The target is a bacterial retron-type RNA-directed DNA polymerase.

Target sequence: MQTQGNRKIWYSLYGRMLERPRLEAAFRKVKAANGAPGVDGVSVKAFADRLAEQLDVLVKELKDKSYRPLPVLRVEIPKDGGGVRKLGIPSVRDRVVQQALLDILNPILTPLKKA

Starting minibinder sequence: DESPYKEGLAVQELFGSLIVPLANEDEKALEKFFKKYSVKKMIKHLKALKRQVKLNALYDKAMGGAFDDDQ

Co-folded model of the target and the binder:
Amino acid sequence: MQTQGNRKIWYSLYGRMLERPRLEAAFRKVKAANGAPGVDGVSVKAFADRLAEQLDVLVKELKDKSYRPLPVLRVEIPKDGGGVRKLGIPSVRDRVVQQALLDILNPILTPLKKA
Amino acid sequence: DESPYKEGLAVQELFGSLIVPLANEDEKALEKFFKKYSVKKMIKHLKALKRQVKLNALYDKAMGGAFDDDQ
Repeated sequence: MQTQGNRKIWYSLYGRMLERPRLEAAFRKVKAANGAPGVDGVSVKAFADRLAEQLDVLVKELKDKSYRPLPVLRVEIPKDGGGVRKLGIPSVRDRVVQQALLDILNPILTPLKKA
Repeated sequence: DESPYKEGLAVQELFGSLIVPLANEDEKALEKFFKKYSVKKMIKHLKALKRQVKLNALYDKAMGGAFDDDQ
């Protein structure tokens, strides 16, 4: 299958991604994985404490075509032998969008792996 | 070691390159996305996302879970 087939399906899947239960399910997975805040300083806990407000903003941006992923936060972890391990930490809000998209993509991509 | 950082940038770029054309209903940009990202490449980056999630959790724990709202 060419990766560009079924473009109408992609727009339909995007519309369904914006449904509140799908975004809430995505956040539950982000919360379970936990992790540090990104550049916006909003932690998983802070996001959860105002979940309805945070998702409303996200849905508005996704519908308004104003959503843009924030840069990842570059952080460093010291290595035992000297030097550093570098990580890019996405914001929690971007992790929610990523997870919601992943949840929609997995059923499509898993059959294509023929695994 | 920059490998995890570069991997995280690549994952973010993939998702941004898909989300924006979908939100804008930009068929040309979506075609460009699918020409750049084969199914195999998308699957590779989704596996990389799993690694990024684990590394983020380890970083957070190494900071003692000390981000104020995680207490």

All structures and outcomes described here are computed predictions, not measurements.

## Variant 1: position 43

The substitution p.Ile43Met falls in the binder's third helix, where isoleucine rests against target Leu109 and Lys113. Predicted affinity is essentially unchanged, so the starting design remains the running best. Methionine lets go of Lys113 but still covers Leu109, which suggests that another sizeable hydrophobic side chain can serve here.

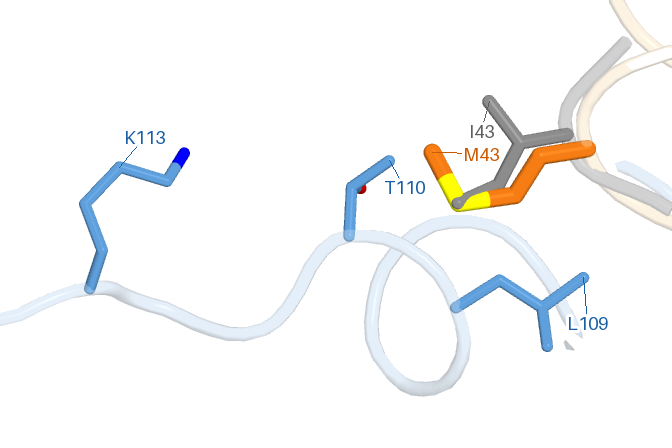
The substitution p.Ile43Met beside target Leu109, Thr110 and Lys113, with the old side chain gray, the new one orange and target residues blue. The close-ups each come from a single predicted structure, whose polar contacts are dashed; the description keeps to bonds found in a majority of the models.

## Variant 2: positions 14 and 25

In p.Leu14Phe/p.Glu25Gly, the first-helix leucine has no persistent target contact, while the loop glutamate lies against target Tyr11. Predicted affinity increases, and this becomes the running best. Binder Phe14 finds no stable partner either, and Gly25 only grazes Tyr11, so the contacts do not explain the gain.

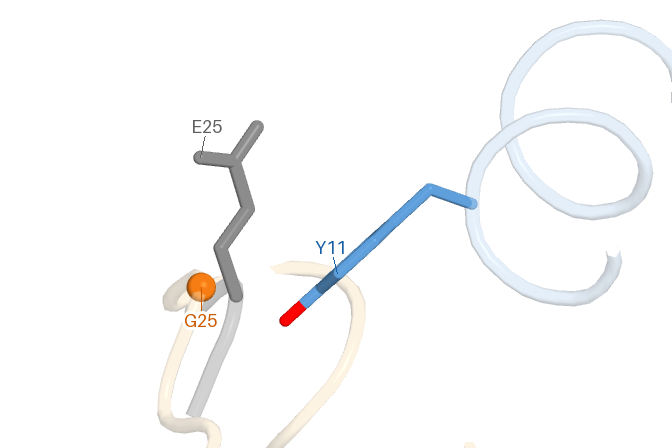
The substitution p.Glu25Gly beside target Tyr11.

## Variant 3: position 49

Next, p.Leu49His replaces a third-helix leucine touching target Gln98 and Leu102. It is predicted to strengthen binding and is carried forward. Histidine keeps only Gln98. Elsewhere, binder Phe14 and Leu18 reach target Leu105, and binder Tyr5 meets target Val72, although binder Gln12 loses its hydrogen bond to Gln98. A polar ring may suit the neighbouring glutamine, or the benefit may come from the wider repacking.

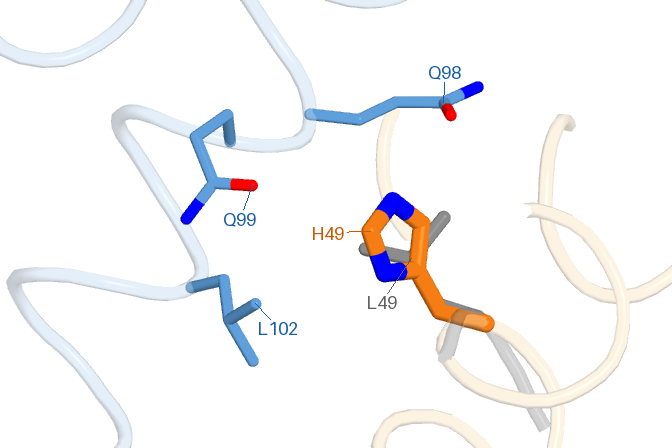
The substitution p.Leu49His with target Gln98, Gln99 and Leu102.

## Variant 4: positions 2, 18 and 60

The combination p.Glu2Asp/p.Leu18Ala/p.Asp60Pro alters a glutamate salt-bridged to target Arg74 and Lys86, a leucine against target Leu101 and Leu105, and an aspartate beside target Gly35 and Ala36. Predicted affinity is lower. The shorter Asp2 loses the salt bridges, Ala18 hardly reaches Leu101, and Pro60 keeps its neighbours but may strain the binder's third helix. Any of these could contribute.

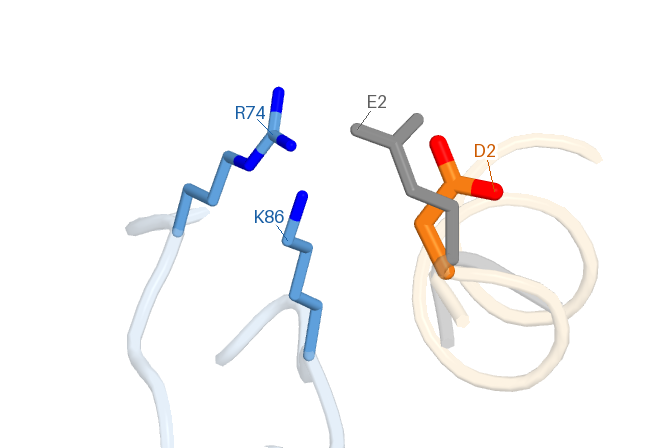
The substitution p.Glu2Asp with target Arg74 and Lys86.

## Variant 5: positions 12 and 27

In p.Gln12Phe/p.Glu27Phe, the first-helix glutamine touches target Pro69 and hydrogen-bonds to the backbone of target Leu70, while the second-helix glutamate contacts target Tyr11. The pair is expected to reduce affinity. Binder Phe12 spreads over target Pro69, Leu70, Val72 and Pro90, and binder Phe27 adds target Arg7. The extra contact may not repay the lost hydrogen bond, and binder Val20 and Asn24 also lose contacts.

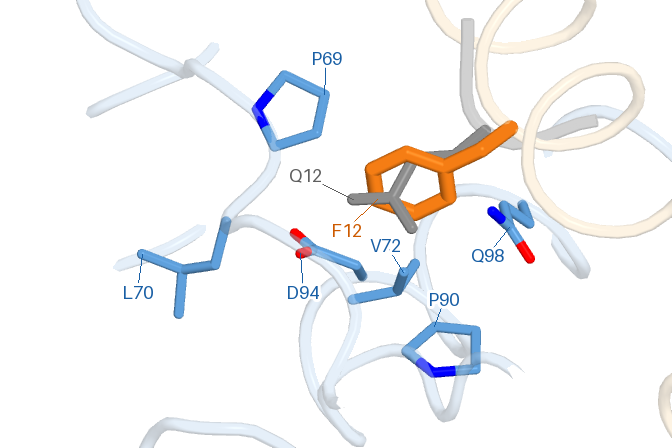
The substitution p.Gln12Phe among target Pro69, Leu70, Val72 and Pro90.

## Variant 6: positions 46 and 60

Both sites in p.Leu46Ile/p.Asp60Asn lie on the third helix, the leucine facing target Leu102, Leu105 and Leu109, the aspartate target Gly35 and Ala36. Predicted affinity holds about level, and neither is kept. Binder Ile46 misses Leu109, while Asn60 adds a hydrogen bond to the target backbone at Asn34. These conservative changes may each be tolerated, or may offset one another.

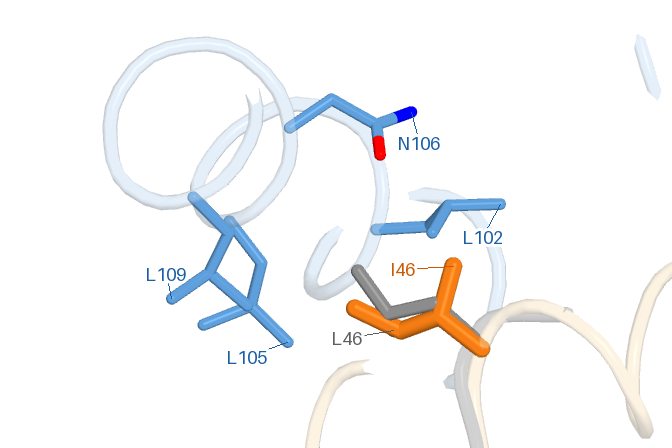
The substitution p.Leu46Ile facing target Leu102, Leu105, Asn106 and Leu109.

## Variant 7: positions 5 and 70

The tyrosine in p.Tyr5Ala/p.Asp70Phe lies across target Val72, Arg74 and Lys86 through Gly88, whereas the aspartate, in the binder's tail, has no regular partner. Predicted affinity decreases. Binder Ala5 retains the backbone hydrogen bond to Lys86 but gives up Val72, Arg74 and Gly88, and Phe70 stays unengaged. Binder Glu2 also loses its salt bridge to Arg74. Removing the ring from these target strands is the likelier cause.

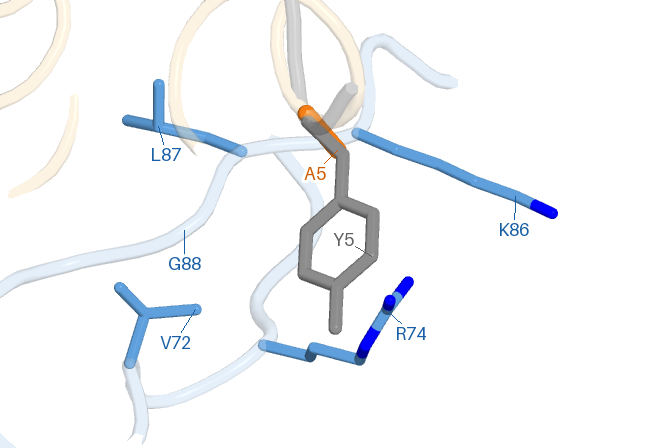
The substitution p.Tyr5Ala against target Val72, Arg74, Lys86, Leu87 and Gly88.

## Variant 8: position 12

With p.Gln12Arg, we return to the glutamine that meets the target loop at Pro69 and Leu70. There is little change in predicted affinity, and the running best stands. Arginine hydrogen-bonds to the backbone of both residues. Unlike phenylalanine, it preserves a side-chain donor, which may be what this loop needs.

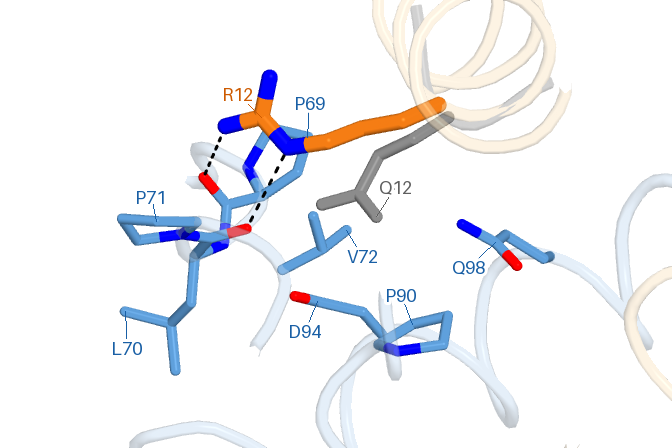
The substitution p.Gln12Arg near target Pro69, Leu70, Asp94 and Gln98.

## Variant 9: positions 1, 39 and 60

In p.Asp1Met/p.Val39Trp/p.Asp60Gln, the terminal aspartate pairs backbone to backbone with target Val84 and Lys86, the valine touches target Leu112, and the other aspartate adjoins target Gly35 and Ala36. The set is predicted to weaken binding. Binder Met1 disengages and Glu2 loses its salt bridges. Binder Trp39 shifts to target Gln2, Ile108 and Leu109, while position 60 keeps its neighbours. The loosened terminus is a plausible cause, though the bulky tryptophan may contribute.

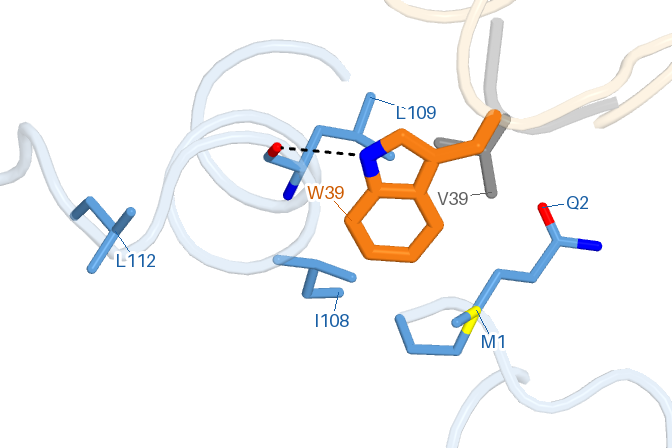
The substitution p.Val39Trp with target Gln2, Ile108, Leu109 and Leu112.

## Variant 10: position 27

The substitution p.Glu27Asp shortens the acidic side chain lying against target Tyr11. Predicted affinity is about the same, so glutamate stays. Aspartate hydrogen-bonds to Tyr11 and touches target Arg7, while binder Val20 leaves target Lys65 and Tyr67. Either acid seems acceptable near this tyrosine and arginine.

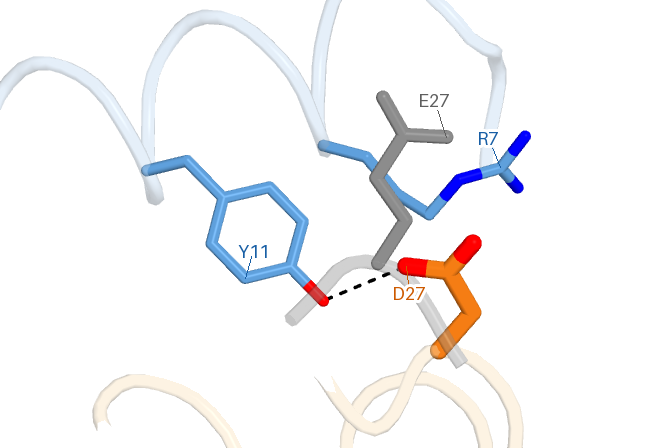
The substitution p.Glu27Asp beside target Arg7 and Tyr11.

## Variant 11: positions 22, 30 and 69

Before p.Leu22Ser/p.Leu30Glu/p.Asp69Glu, binder Leu22 contacts target Tyr14 and Leu18, binder Leu30 contacts target Tyr11, and the tail aspartate has no lasting partner. Predicted affinity is lower for this variant. Serine merely brushes target Trp10, binder Glu30 settles against that tryptophan, and binder Glu69 skims target Lys45. Replacing leucines with polar residues probably costs hydrophobic contact on this aromatic face.

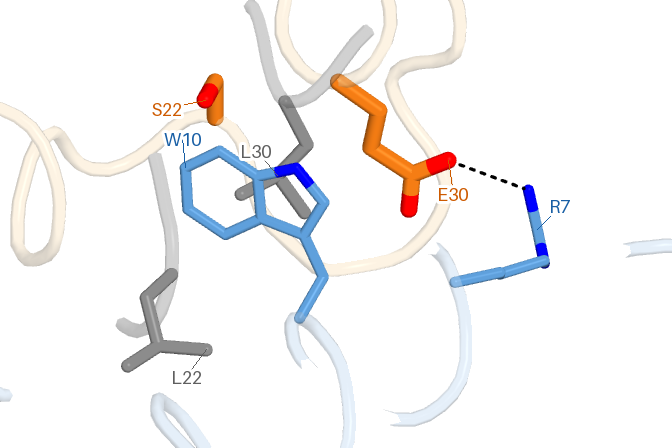
The substitutions p.Leu22Ser/p.Leu30Glu near target Arg7 and Trp10, with the old binder superimposed on the new pose.

## Variant 12: positions 22 and 39

The pair p.Leu22Lys/p.Val39Gln changes the leucine against target Tyr14 and Leu18 and the valine against target Leu112. Predicted affinity decreases sharply. Lysine retains only Tyr14, glutamine lies against target Leu109 and Leu112, and binder Val20 parts from target Lys65 and Tyr67. Both substitutions put polar groups against hydrophobic surface, likely at a desolvation cost, but their effects cannot be separated.

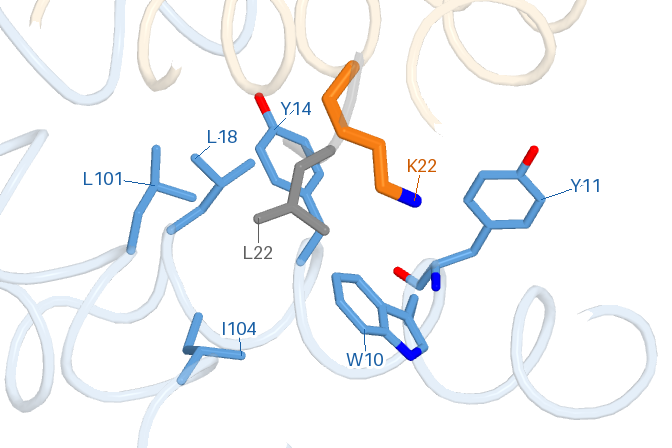
The substitution p.Leu22Lys among target Trp10, Tyr11, Tyr14 and Leu18.

## Variant 13: positions 18, 46 and 57

In p.Leu18Met/p.Leu46Asn/p.Ala57Asn, the first leucine meets target Leu101 and Leu105, the second meets target Leu102, Leu105 and Leu109, and the alanine grazes target Ala33 and Gly35. Together they are expected to reduce affinity. Methionine adds target Trp10, binder Asn46 hydrogen-bonds to target Asn106, and binder Asn57 to the target backbone at Ala33. However, Asn46 abandons Leu105 and Leu109, and the new bonds may not compensate for that lost packing.

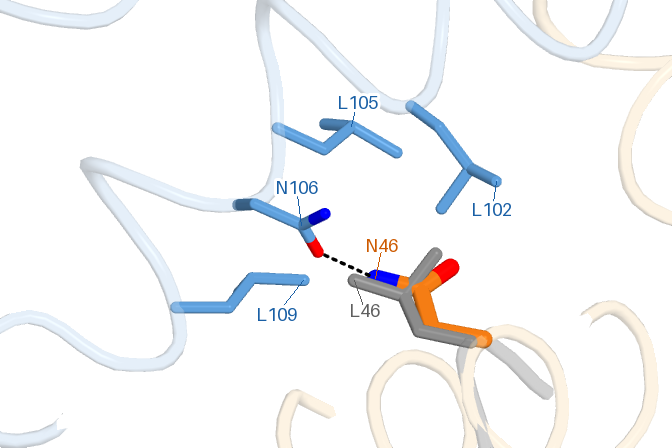
The substitution p.Leu46Asn facing target Leu102, Leu105, Asn106 and Leu109.

## Variant 14: position 43

Here p.Ile43Thr replaces the isoleucine that touches target Leu109 in the running best. It is predicted to weaken binding. Threonine contacts target Lys113 instead, and binder Val20 and Asn24 lose contacts farther away. Since methionine kept Leu109 and was tolerated, threonine is probably too small or too polar to cover that leucine.

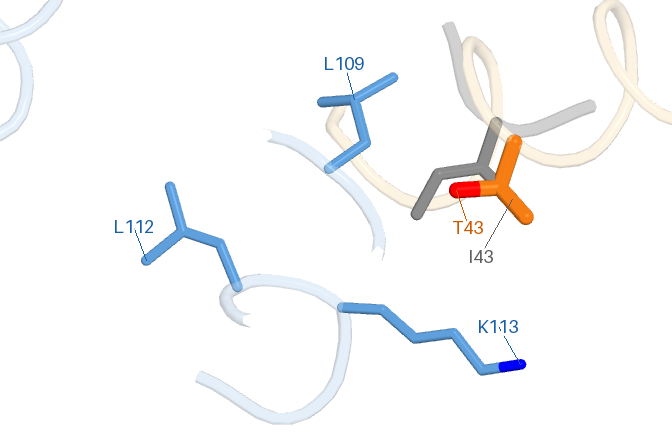
The substitution p.Ile43Thr with target Leu109, Leu112 and Lys113.

## Variant 15: position 42

The methionine replaced in p.Met42Gln also leans on target Leu109. Predicted affinity barely moves, and the substitution is not kept. Glutamine maintains the contact, and binder Gln12 regains its hydrogen bond to target Gln98. Reach may matter more than hydrophobicity at this position.

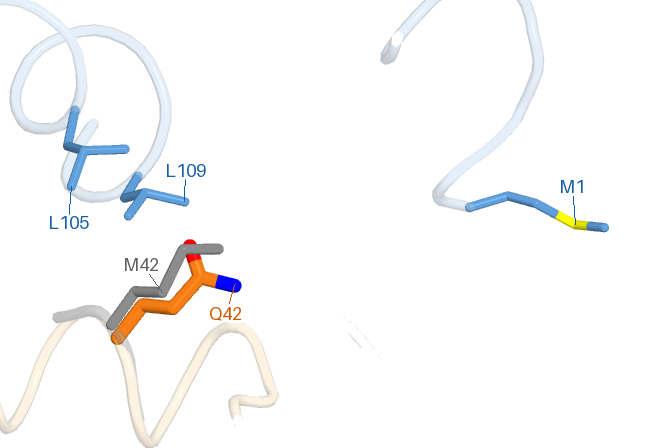
The substitution p.Met42Gln near target Met1, Leu105 and Leu109.

## Variant 16: positions 15, 19 and 69

In p.Phe15Tyr/p.Ile19Ala/p.Asp69Asn, the phenylalanine contacts target Gln98 and Leu101, the isoleucine sits among target Leu18, Leu62, Tyr67, Val97 and Leu101, and the tail aspartate is unengaged. Predicted affinity is higher, and all three enter the running best.

Tyrosine keeps the same partners, alanine retains only Tyr67, and asparagine remains free. Binder Ala23 now touches target Met17 and forms a backbone hydrogen bond with target Gly15. A smaller residue at position 19 may let the first helix settle closer, although no variant tests it alone.

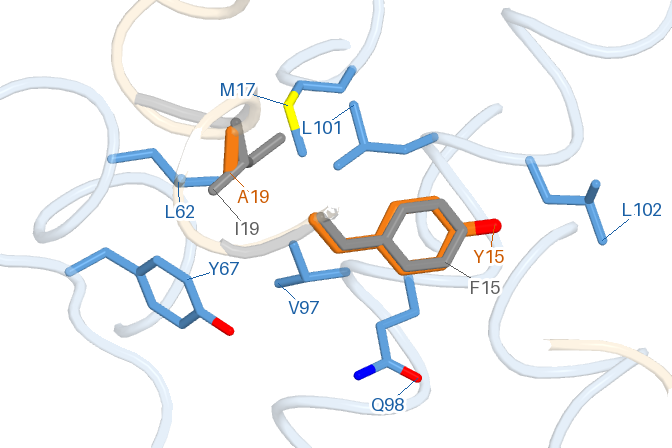
The substitutions p.Phe15Tyr/p.Ile19Ala among target Met17, Leu62, Tyr67, Val97, Gln98 and Leu101.

## Variant 17: positions 22, 23 and 49

The leucine in p.Leu22Phe/p.Ala23Leu/p.His49Asn now contacts target Trp10, Leu13 and Tyr14, and the alanine target Met17 and Leu18, with both backbones bonded to target Gly15. The histidine touches target Gln98 and Leu102. Predicted affinity decreases. Binder Phe22 meets target Leu13, Arg16 and Ile104, binder Leu23 meets target Leu18, Leu62 and Lys63, and neither bonds to Gly15. Added bulk may displace the helix end, while the asparagine scarcely reaches histidine's partners.

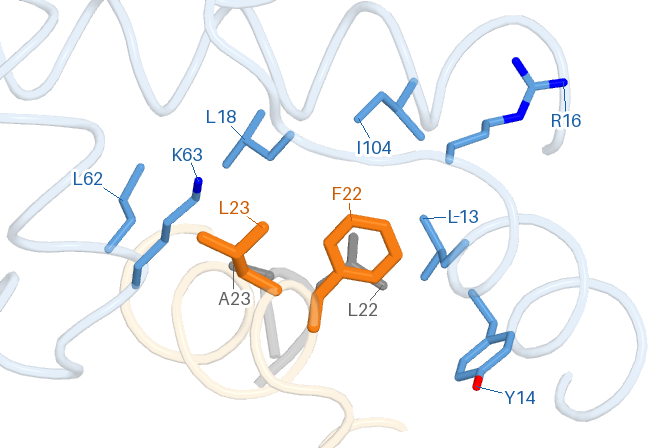
The substitutions p.Leu22Phe/p.Ala23Leu among target Leu13, Tyr14, Arg16, Leu18, Leu62, Lys63 and Ile104.

## Variant 18: position 24

At the end of the first helix, p.Asn24Asp alters an asparagine that hydrogen-bonds to the backbone of target Leu62 and touches target Lys65. Predicted affinity is much the same, leaving the running best in place. Aspartate loses the hydrogen bond but touches target Lys63 and forms a salt bridge with Lys65, apparently an even trade.

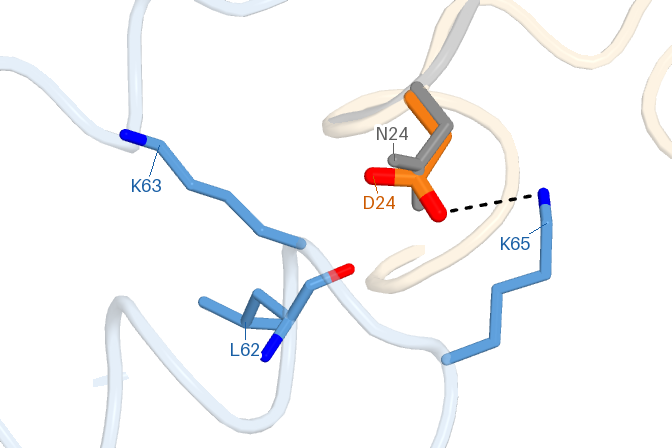
The substitution p.Asn24Asp beside target Leu62, Lys63 and Lys65.

## The overall best and what the predictions favor

Variant 16 is the overall best, carrying p.Leu14Phe/p.Phe15Tyr/p.Ile19Ala/p.Glu25Gly/p.Leu49His/p.Asp69Asn. Its predicted affinity is far higher than that of the starting design, and its interface is modelled with confidence.

Final sequence: DESPYKEGLAVQEFYGSLAVPLANGDEKALEKFFKKYSVKKMIKHLKAHKRQVKLNALYDKAMGGAFDNDQ

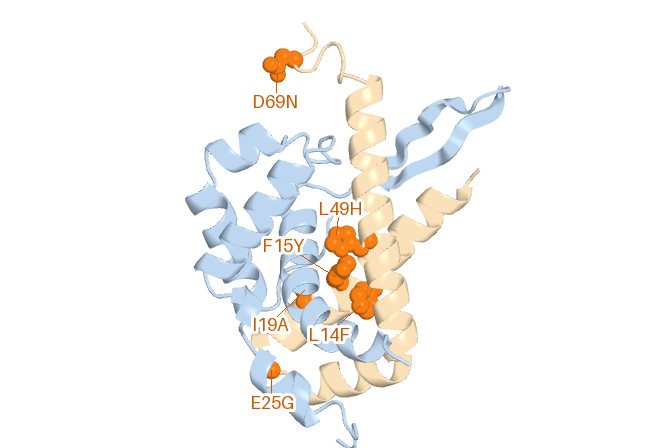
The whole final complex, with the target pale blue, the binder pale orange and side chains that differ from the start as orange spheres.

The predictions favor a binder whose N-terminus pairs with the target strand at Val84 and Lys86, supported by a glutamate at binder position 2 and an aromatic ring at 5. Position 12 appears to suit a hydrogen-bond donor for the target backbone at Leu70.

Along the target's hydrophobic stretch from Leu101 to Leu112, they favor aromatics at binder positions 14 and 15 and aliphatic side chains at 18, 39, 43 and 46, with histidine at 49 beside target Gln98. Leucines at binder positions 22 and 30 cover the face around target Trp10 and Tyr14, and alanines at 19 and 23 accompany close backbone contact with target Gly15.

The changes to avoid are polar residues at binder positions 22, 30, 39, 43 and 46, trimmed side chains at 2, 5 and 18, and extra bulk at 22 and 23. Of these, only position 43 was tested alone, so the rest are inferences from combined substitutions.